# Binding a YokE-like PH domain with a helical minibinder

The site on this Lachnospiraceae YokE-like PH domain-containing protein posed a mixed chemical problem. Its strands and loops presented hydrophobic side chains beside polar backbone groups, and a binder had to cover that surface while compensating for the water it displaced.

Target sequence: MNLEKMEKQLYSDKFLDEKNNYIYASLSNKIGGLIGSVKGLVLLSVYEDILYIHRANIDNSYGKQLAKIYIPNMKNIQGKAGLFGGKFSFKYEGQEYKFKLSSKAGKFVDFFVK

Starting binder, 69 residues: DNAVDEYISLFFQNPELLREIRKDITPEELRLIKRAYERVKAKMLRDHPEQRAKIRRKFRKIKKILDAN

Here is the predicted structure of the unmutated complex.
Amino acid sequence: MNLEKMEKQLYSDKFLDEKNNYIYASLSNKIGGLIGSVKGLVLLSVYEDILYIHRANIDNSYGKQLAKIYIPNMKNIQGKAGLFGGKFSFKYEGQEYKFKLSSKAGKFVDFFVK
Amino acid sequence: DNAVDEYISLFFQNPELLREIRKDITPEELRLIKRAYERVKAKMLRDHPEQRAKIRRKFRKIKKILDAN
Repeated sequence: MNLEKMEKQLYSDKFLDEKNNYIYASLSNKIGGLIGSVKGLVLLSVYEDILYIHRANIDNSYGKQLAKIYIPNMKNIQGKAGLFGGKFSFKYEGQEYKFKLSSKAGKFVDFFVK
Repeated sequence: DNAVDEYISLFFQNPELLREIRKDITPEELRLIKRAYERVKAKMLRDHPEQRAKIRRKFRKIKKILDAN
């Protein structure tokens, strides 16, 4: 219901800009460090050269910031869009991040692996 | 569109995700998820008729998790 308000909040908070995308995802693996044992849903968004990872809530809002990734320092970037979603992974500061992506995966993956 | 619809896509790909969070879902949130379930199932069947059996099988698994107490 409030998806437009959520998107405006991302822009206002500088977690998204007009040249970049966001996507709902789930963390596919357990990792230590900044993310810890993340359960459930996350929101990935890009502002300039930063990938932000926030906890996603059922009410369309986003919550706690889980990670702030400087995109030029990402290693081993991989992504694939499929018919019903996608996969996205990379290594950053010694940790491996793996995600399942929601249905809009193609645009998001193309940004990173083009 | 609604973020809950995107969550259904994630549950479709990995129903175990829904099982992991099921006990933390409130009755109000469950109603939203069940409505999104019907919308996304209908959309997937309409948009991908050649995948009908797979779509129905996956959504049946999601439904069982949603209906569990």

All structures and binding outcomes here were computed predictions, not measurements.

Initially, the binder's first helix ran from target Tyr24, Ile58 and Asn60 toward target Phe84, which later helices and a loop also contacted. Each step mutated the parent sequence, meaning the best design so far, and mutations were carried forward only where stated.

## Step 1: p.Gln13Phe

The mutation p.Gln13Phe was predicted to be strongly unfavorable for binding. Binder Gln13, in helix 1, had hydrogen-bonded to the backbone of target Phe84, Gly86 and Leu101 while resting against Gly85. The variant could not be placed confidently on the target. A phenyl ring cannot replace an amide's hydrogen bonds, which probably contributed.

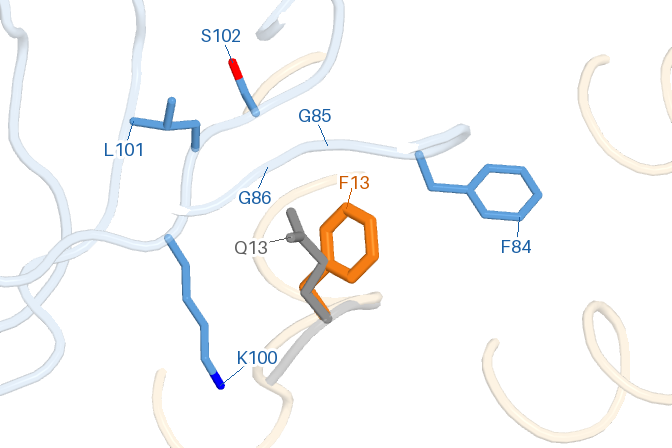
The p.Gln13Phe site, with the old side chain gray, the new one orange, and target residues including Phe84, Gly86 and Leu101 blue. Here and below, any dashes link polar atoms that lie close in one sampled model; the text goes by what most predictions agree on, which may be fewer bonds.

## Step 2: p.Asn2Tyr

With p.Asn2Tyr, the modelled complex seemed about as tightly bound as before. Binder Asn2, in the N-terminal loop, had only grazed target Leu3 and Asn60, and tyrosine found no lasting partner. This peripheral position apparently had little to lose.

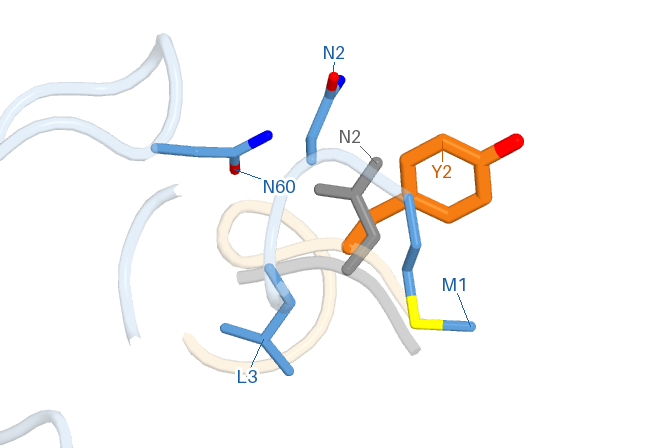
Binder p.Asn2Tyr with target Met1, Asn2, Leu3 and Asn60.

## Step 3: p.Gln13Ile

For p.Gln13Ile, predicted affinity was far lower than for the parent sequence. Isoleucine lay against target Phe84, Gly85 and Lys100, but the glutamine's hydrogen bonds were gone. Binder Glu6 and Ser9 also lost their bonds to the target backbone. New packing by binder Leu10 and Asn14 apparently could not offset the disrupted polar network.

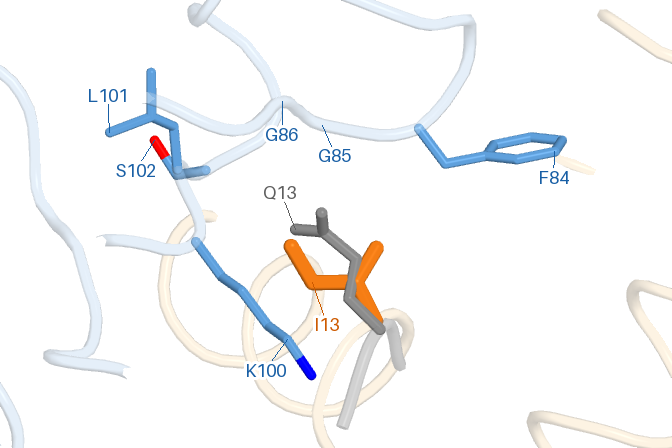
Binder p.Gln13Ile with target Phe84, Gly85, Gly86 and Lys100.

## Step 4: p.Ala3Glu + p.Ile21His + p.Glu29Val

The computed effect of p.Ala3Glu + p.Ile21His + p.Glu29Val on binding was very unfavorable. Binder Ala3 had nestled against target Tyr24 and Asn60, with a backbone hydrogen bond to the latter; glutamate instead met target Asn2 and Leu3. Binder His21 stayed marginal, and Val29 only brushed target Ile58, where Glu29 had packed. Contacts shifted elsewhere too, suggesting a changed seating that could not be assigned to one mutation.

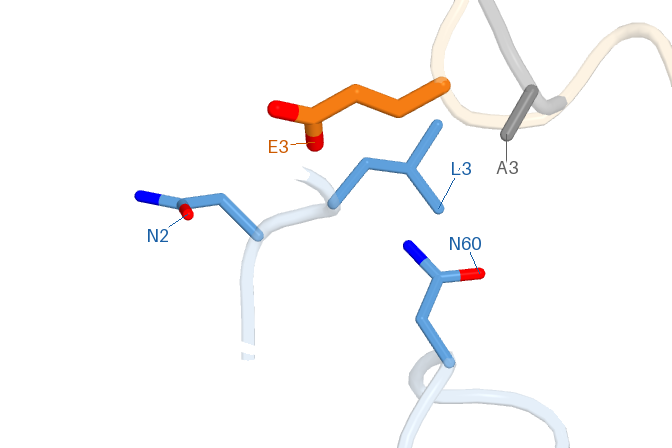
Binder p.Ala3Glu with target Asn2, Leu3 and Asn60, the old binder superimposed on the new pose.

## Step 5: p.Ala3Ile + p.Glu6Lys + p.Phe12Gly

The p.Ala3Ile + p.Glu6Lys + p.Phe12Gly variant was predicted to bind much worse. All three helix 1 positions lost contact. Binder Ile3 lacked the backbone bond to target Asn60, Lys6 lacked glutamate's hydrogen bonds to target Ser102 and Ser103, and Gly12 had no ring to lay against target Phe84. Glycine also tends to destabilize helices, so several causes were plausible.

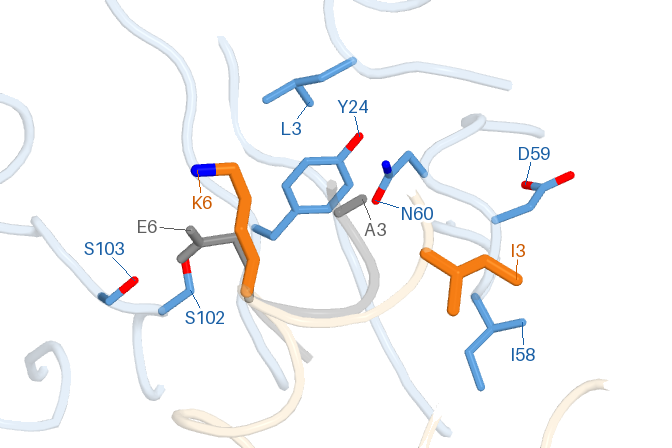
Binder p.Ala3Ile + p.Glu6Lys with target Tyr24, Asn60, Ser102 and Ser103.

## Step 6: p.Gln13Leu

The binder with p.Gln13Leu was expected to bind less avidly than the parent sequence. Leucine packed against target Phe84 and Gly85 but offered the nearby backbone no hydrogen bonds. The penalty was milder than with phenylalanine or isoleucine, perhaps because leucine fitted the helix more easily, yet all three pointed to a need for the amide.

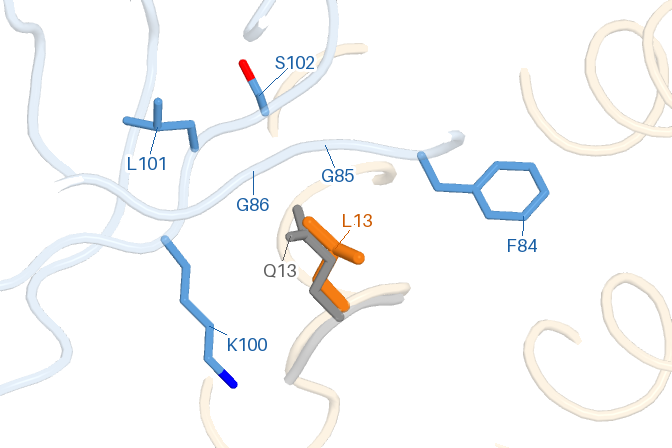
Binder p.Gln13Leu with target Phe84, Gly85, Gly86 and Leu101.

## Step 7: p.Ile21Lys

The mutation p.Ile21Lys was computed to be unfavorable for binding. Binder Ile21, in helix 2, had skimmed target Gly40, whereas lysine made no consistent contact. Nearby, binder Leu17 exchanged target Ser26 for Leu41. A charge here may have unsettled helix 2, although the contact changes were modest.

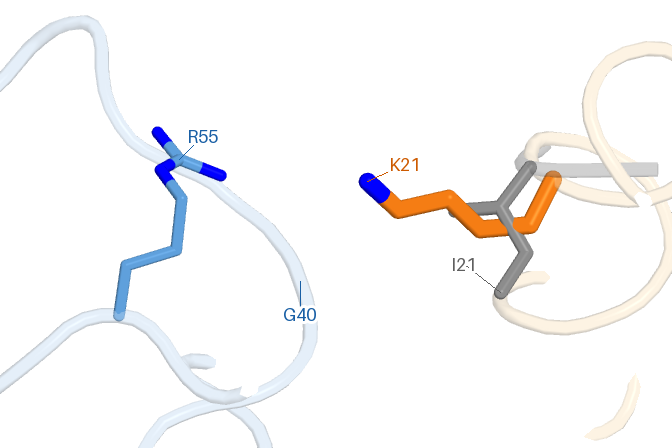
Binder p.Ile21Lys with target Gly40 and Arg55.

## Step 8: p.Ala3Leu + p.Ile33Leu + p.Met44Gln

With p.Ala3Leu + p.Ile33Leu + p.Met44Gln, the modelled complex seemed far more loosely bound. No reliable arrangement emerged. The mutations enlarged binder Ala3 beside target Tyr24 and Asn60, reshaped a marginal contact with target Ile58, and made a partner of target Phe84 polar. Crowding or lost hydrophobic packing could have been responsible.

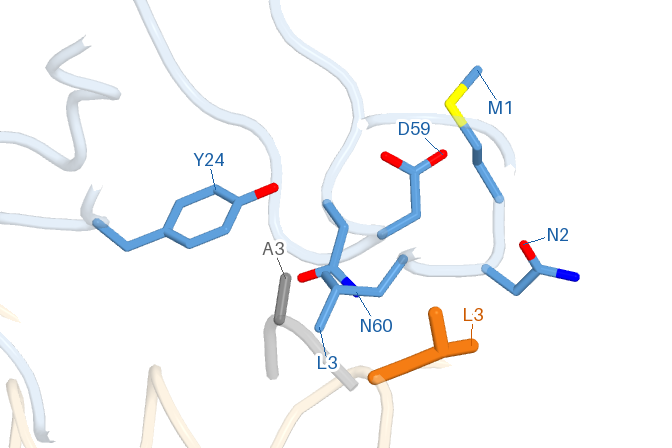
Binder p.Ala3Leu with target Tyr24, Asp59 and Asn60.

## Step 9: p.Tyr7Ile + p.Ile33Asp + p.Gln51Val

Predicted affinity for p.Tyr7Ile + p.Ile33Asp + p.Gln51Val fell far below that of the parent sequence. Its placement was uncertain. Binder Tyr7 had covered target Tyr24, Leu41, Asn57 and Ile58, and binder Gln51 had adjoined target Phe84. Shorter reach at binder position 7, or a carboxylate near hydrophobic target Ile58, might have hurt, but neither was tested alone.

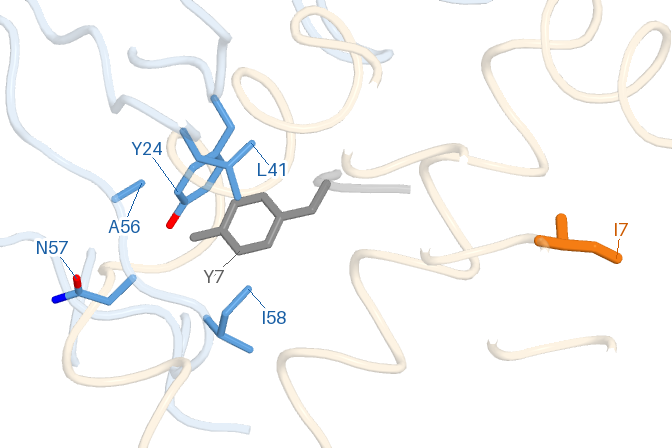
Binder p.Tyr7Ile with target Tyr24, Leu41 and Ile58, the variant superimposed on the earlier pose.

## Step 10: p.Leu10Ile

The modelled effect of p.Leu10Ile on binding was unfavorable. Binder Leu10, in helix 1, had sat among target Ala25, Lys100, Leu101 and Ser102. Isoleucine traded target Lys100 and Leu101 for Tyr24 and Leu41. Because these side chains are isomers of similar hydrophobicity, the position of the branch probably mattered.

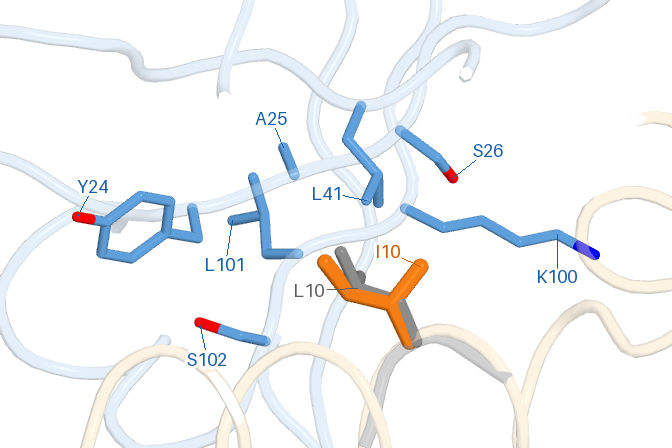
Binder p.Leu10Ile with target Tyr24, Ala25, Leu41, Lys100 and Leu101.

## Step 11: p.Asn2Asp + p.Leu10Pro + p.Ile62Val

The p.Asn2Asp + p.Leu10Pro + p.Ile62Val variant bound much worse in the prediction. It yielded no trustworthy binding geometry. Binder Asn2 and Ile62 had made little or no target contact, leaving proline the likeliest, though unproven, cause. Proline lacks both leucine's reach and the backbone NH that sustains a helix.

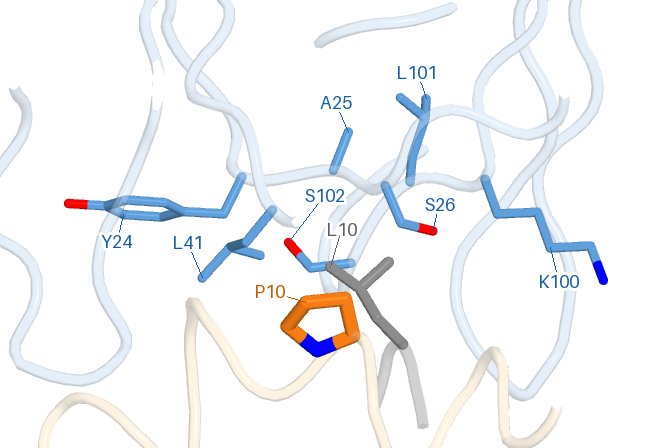
Binder p.Leu10Pro with target Ala25, Lys100, Leu101 and Ser102.

## Step 12: p.Ser9Tyr

The mutation p.Ser9Tyr was predicted to be favorable for binding and entered the parent sequence. Binder Ser9, in helix 1, had hydrogen-bonded to the backbone of target Phe84 and Ser103. Tyrosine gave up those bonds and spread across target Phe84, Ser102 and Ser103. The ring's broader packing apparently outweighed the lost polar contacts.

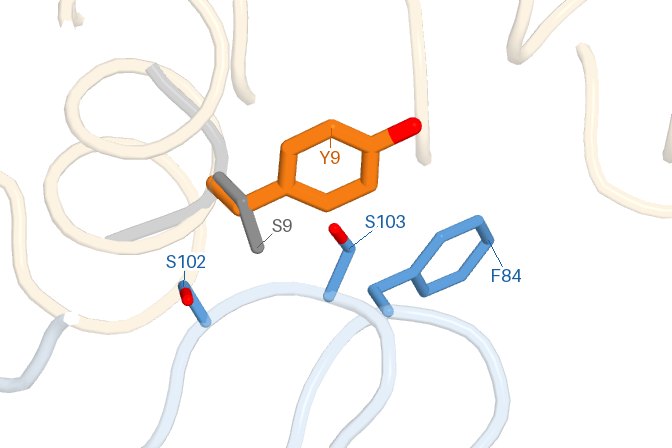
Binder p.Ser9Tyr with target Phe84, Ser102 and Ser103.

## Step 13: p.Ala3Ile + p.Glu6Asp + p.Leu17Phe

The binder with p.Ala3Ile + p.Glu6Asp + p.Leu17Phe was expected to bind far less avidly than the parent sequence. Binder positions 3 and 6 both lost target Tyr24. Aspartate kept the charge and a bond to target Ser103, but lost hydrogen bonds to Ser102 and the Ser103 backbone, perhaps through its shorter reach. Binder Phe17 added contact with target Leu41 without rescuing the combination.

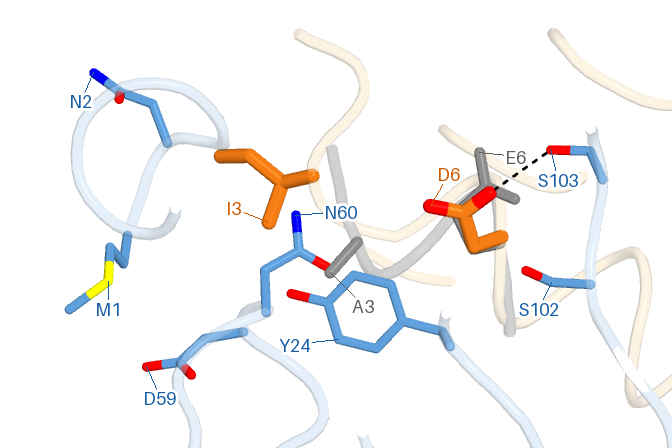
Binder p.Ala3Ile + p.Glu6Asp with target Tyr24, Asn60, Ser102 and Ser103.

## Step 14: p.Tyr7His + p.Glu20Ile + p.Ile21Lys

With p.Tyr7His + p.Glu20Ile + p.Ile21Lys, the computed complex seemed much looser. Its geometry remained unresolved. Histidine put a smaller, more polar ring where binder Tyr7 had covered target Tyr24, Leu41 and Ile58. Binder Glu20 had lacked a stable target contact, but p.Ile21Lys had already fared poorly alone, so histidine could not take sole blame.

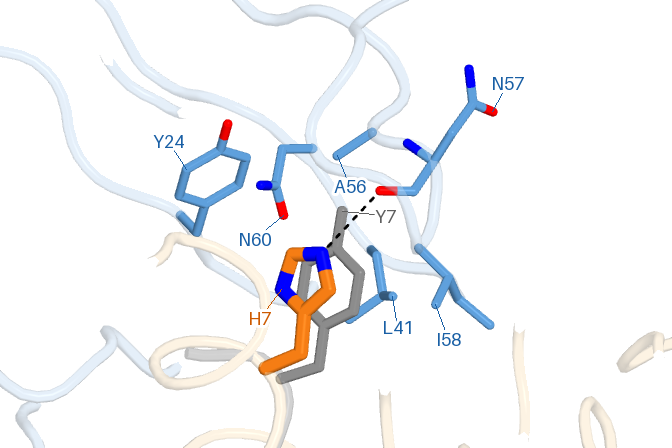
Binder p.Tyr7His with target Tyr24, Leu41, Asn57 and Ile58.

## Step 15: p.Arg22Lys

For p.Arg22Lys, predicted affinity was higher, and the variant became the parent sequence. Neither side chain at this helix 2 position engaged the target steadily. Neighboring binder Ile21 now packed against target Leu41, hinting at an indirect adjustment, but the contacts offered no firm explanation.

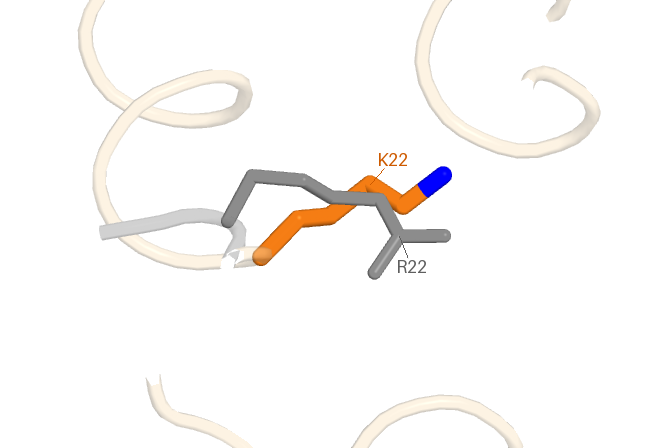
Binder p.Arg22Lys, with no target residue near enough to draw.

## Step 16: p.Val4Ala + p.Tyr7Met + p.Gln51Tyr

The predicted effect of p.Val4Ala + p.Tyr7Met + p.Gln51Tyr on binding was favorable, and all three joined the parent sequence. Binder Met7 lost tyrosine's bond to the target Asn57 backbone but still covered target Tyr24, Leu41, Ala56 and Ile58. In the binder loop, Tyr51 reached target Leu83 as well as Phe84. Binder Ala4 lost a backbone bond to target Asn60 and eased off Ile58, which binder Ala3 and Leu32 now contacted. Better hydrophobic fit was a plausible reason, with no single mutation isolated.

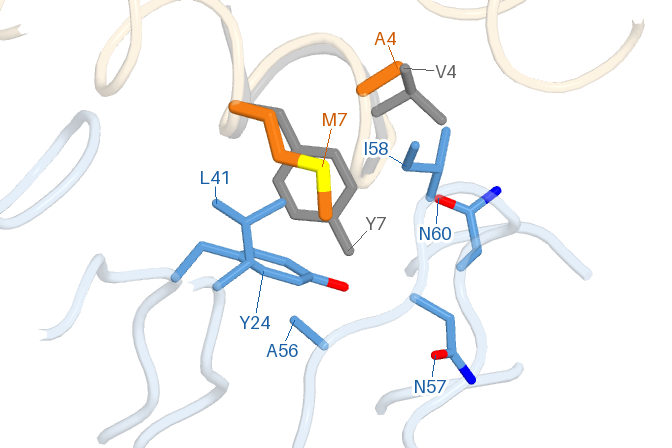
Binder p.Val4Ala + p.Tyr7Met with target Tyr24, Leu41, Ile58 and Asn60.

## Step 17: p.Glu6Asn + p.Tyr9Leu + p.Glu29Val

The p.Glu6Asn + p.Tyr9Leu + p.Glu29Val variant was computed to bind much worse. Binder Asn6 still hydrogen-bonded to target Ser102 and Ser103 but missed the Ser103 backbone. Binder Leu9 gave up target Phe84 and Ser102, while binder Val29 retained target Ile58. The helix 1 losses therefore seemed the likelier causes.

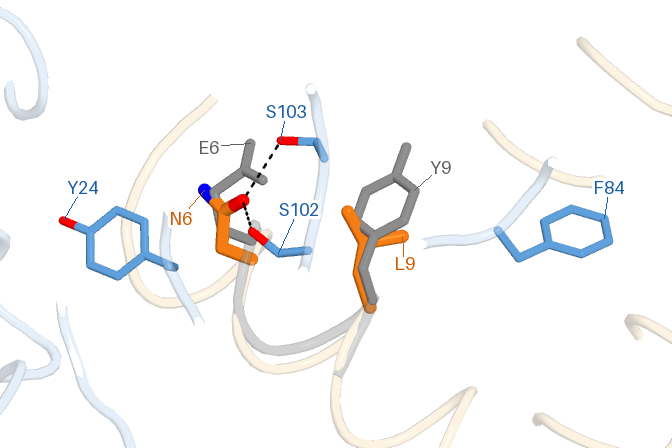
Binder p.Glu6Asn + p.Tyr9Leu with target Tyr24, Phe84, Ser102 and Ser103.

## Step 18: p.Ile33Tyr

The binder with p.Ile33Tyr was expected to bind about as avidly as the parent sequence, which was retained. Either side chain packed from helix 3 against target Ile58. The position apparently had room for a ring, though extra contacts along binder helix 1 brought no clear benefit.

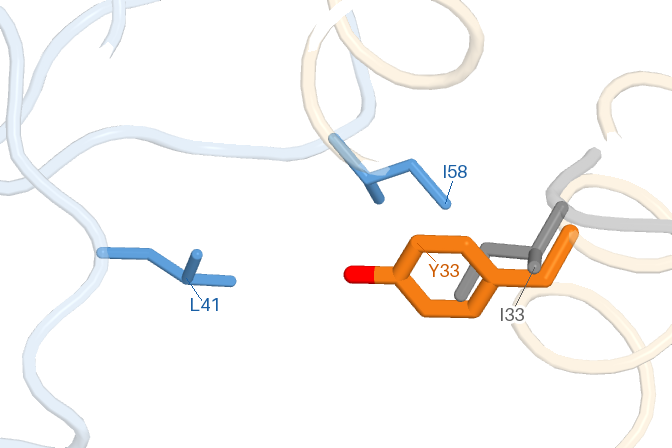
Binder p.Ile33Tyr with target Leu41 and Ile58.

## The resulting design

The best design came from step 16 and carried p.Val4Ala + p.Tyr7Met + p.Ser9Tyr + p.Arg22Lys + p.Gln51Tyr. It was predicted to bind far better than the start, with a confidently modelled interface.

Final sequence: DNAADEMIYLFFQNPELLREIKKDITPEELRLIKRAYERVKAKMLRDHPEYRAKIRRKFRKIKKILDAN

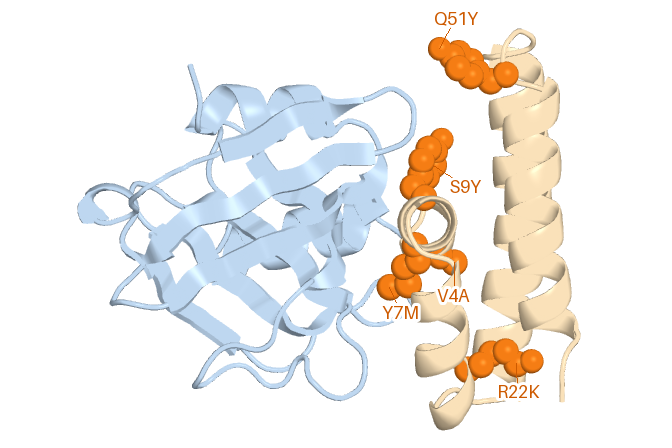
The whole final complex, with the target pale blue, the binder pale orange, and side chains differing from the start as orange spheres.

## What the predictions favored

Binder helix 1 carried the interface. The predictions favored Gln13 for hydrogen bonding to the target backbone, Leu10 for its fit against the target strands, and Tyr9 for broad packing; single mutations supported each. Combined mutations suggested, less firmly, a small Ala3, a long acidic Glu6 beside target Ser102 and Ser103, and an extended, largely nonpolar residue such as Met7.

Around that helix, the favored design enclosed target Phe84 with binder Phe12, Met44, His48, Tyr51 and Ile55, and target Ile58 with binder Glu29, Leu32 and Ile33. Lysine was preferred to arginine at binder position 22, for unclear reasons.

In the binder, the predictions argued against hydrophobic replacements for Gln13, isoleucine at position 10 and lysine at 21. More tentatively, they disfavored bulk at position 3, shortening or reversing the charge of Glu6, and proline or glycine within helix 1.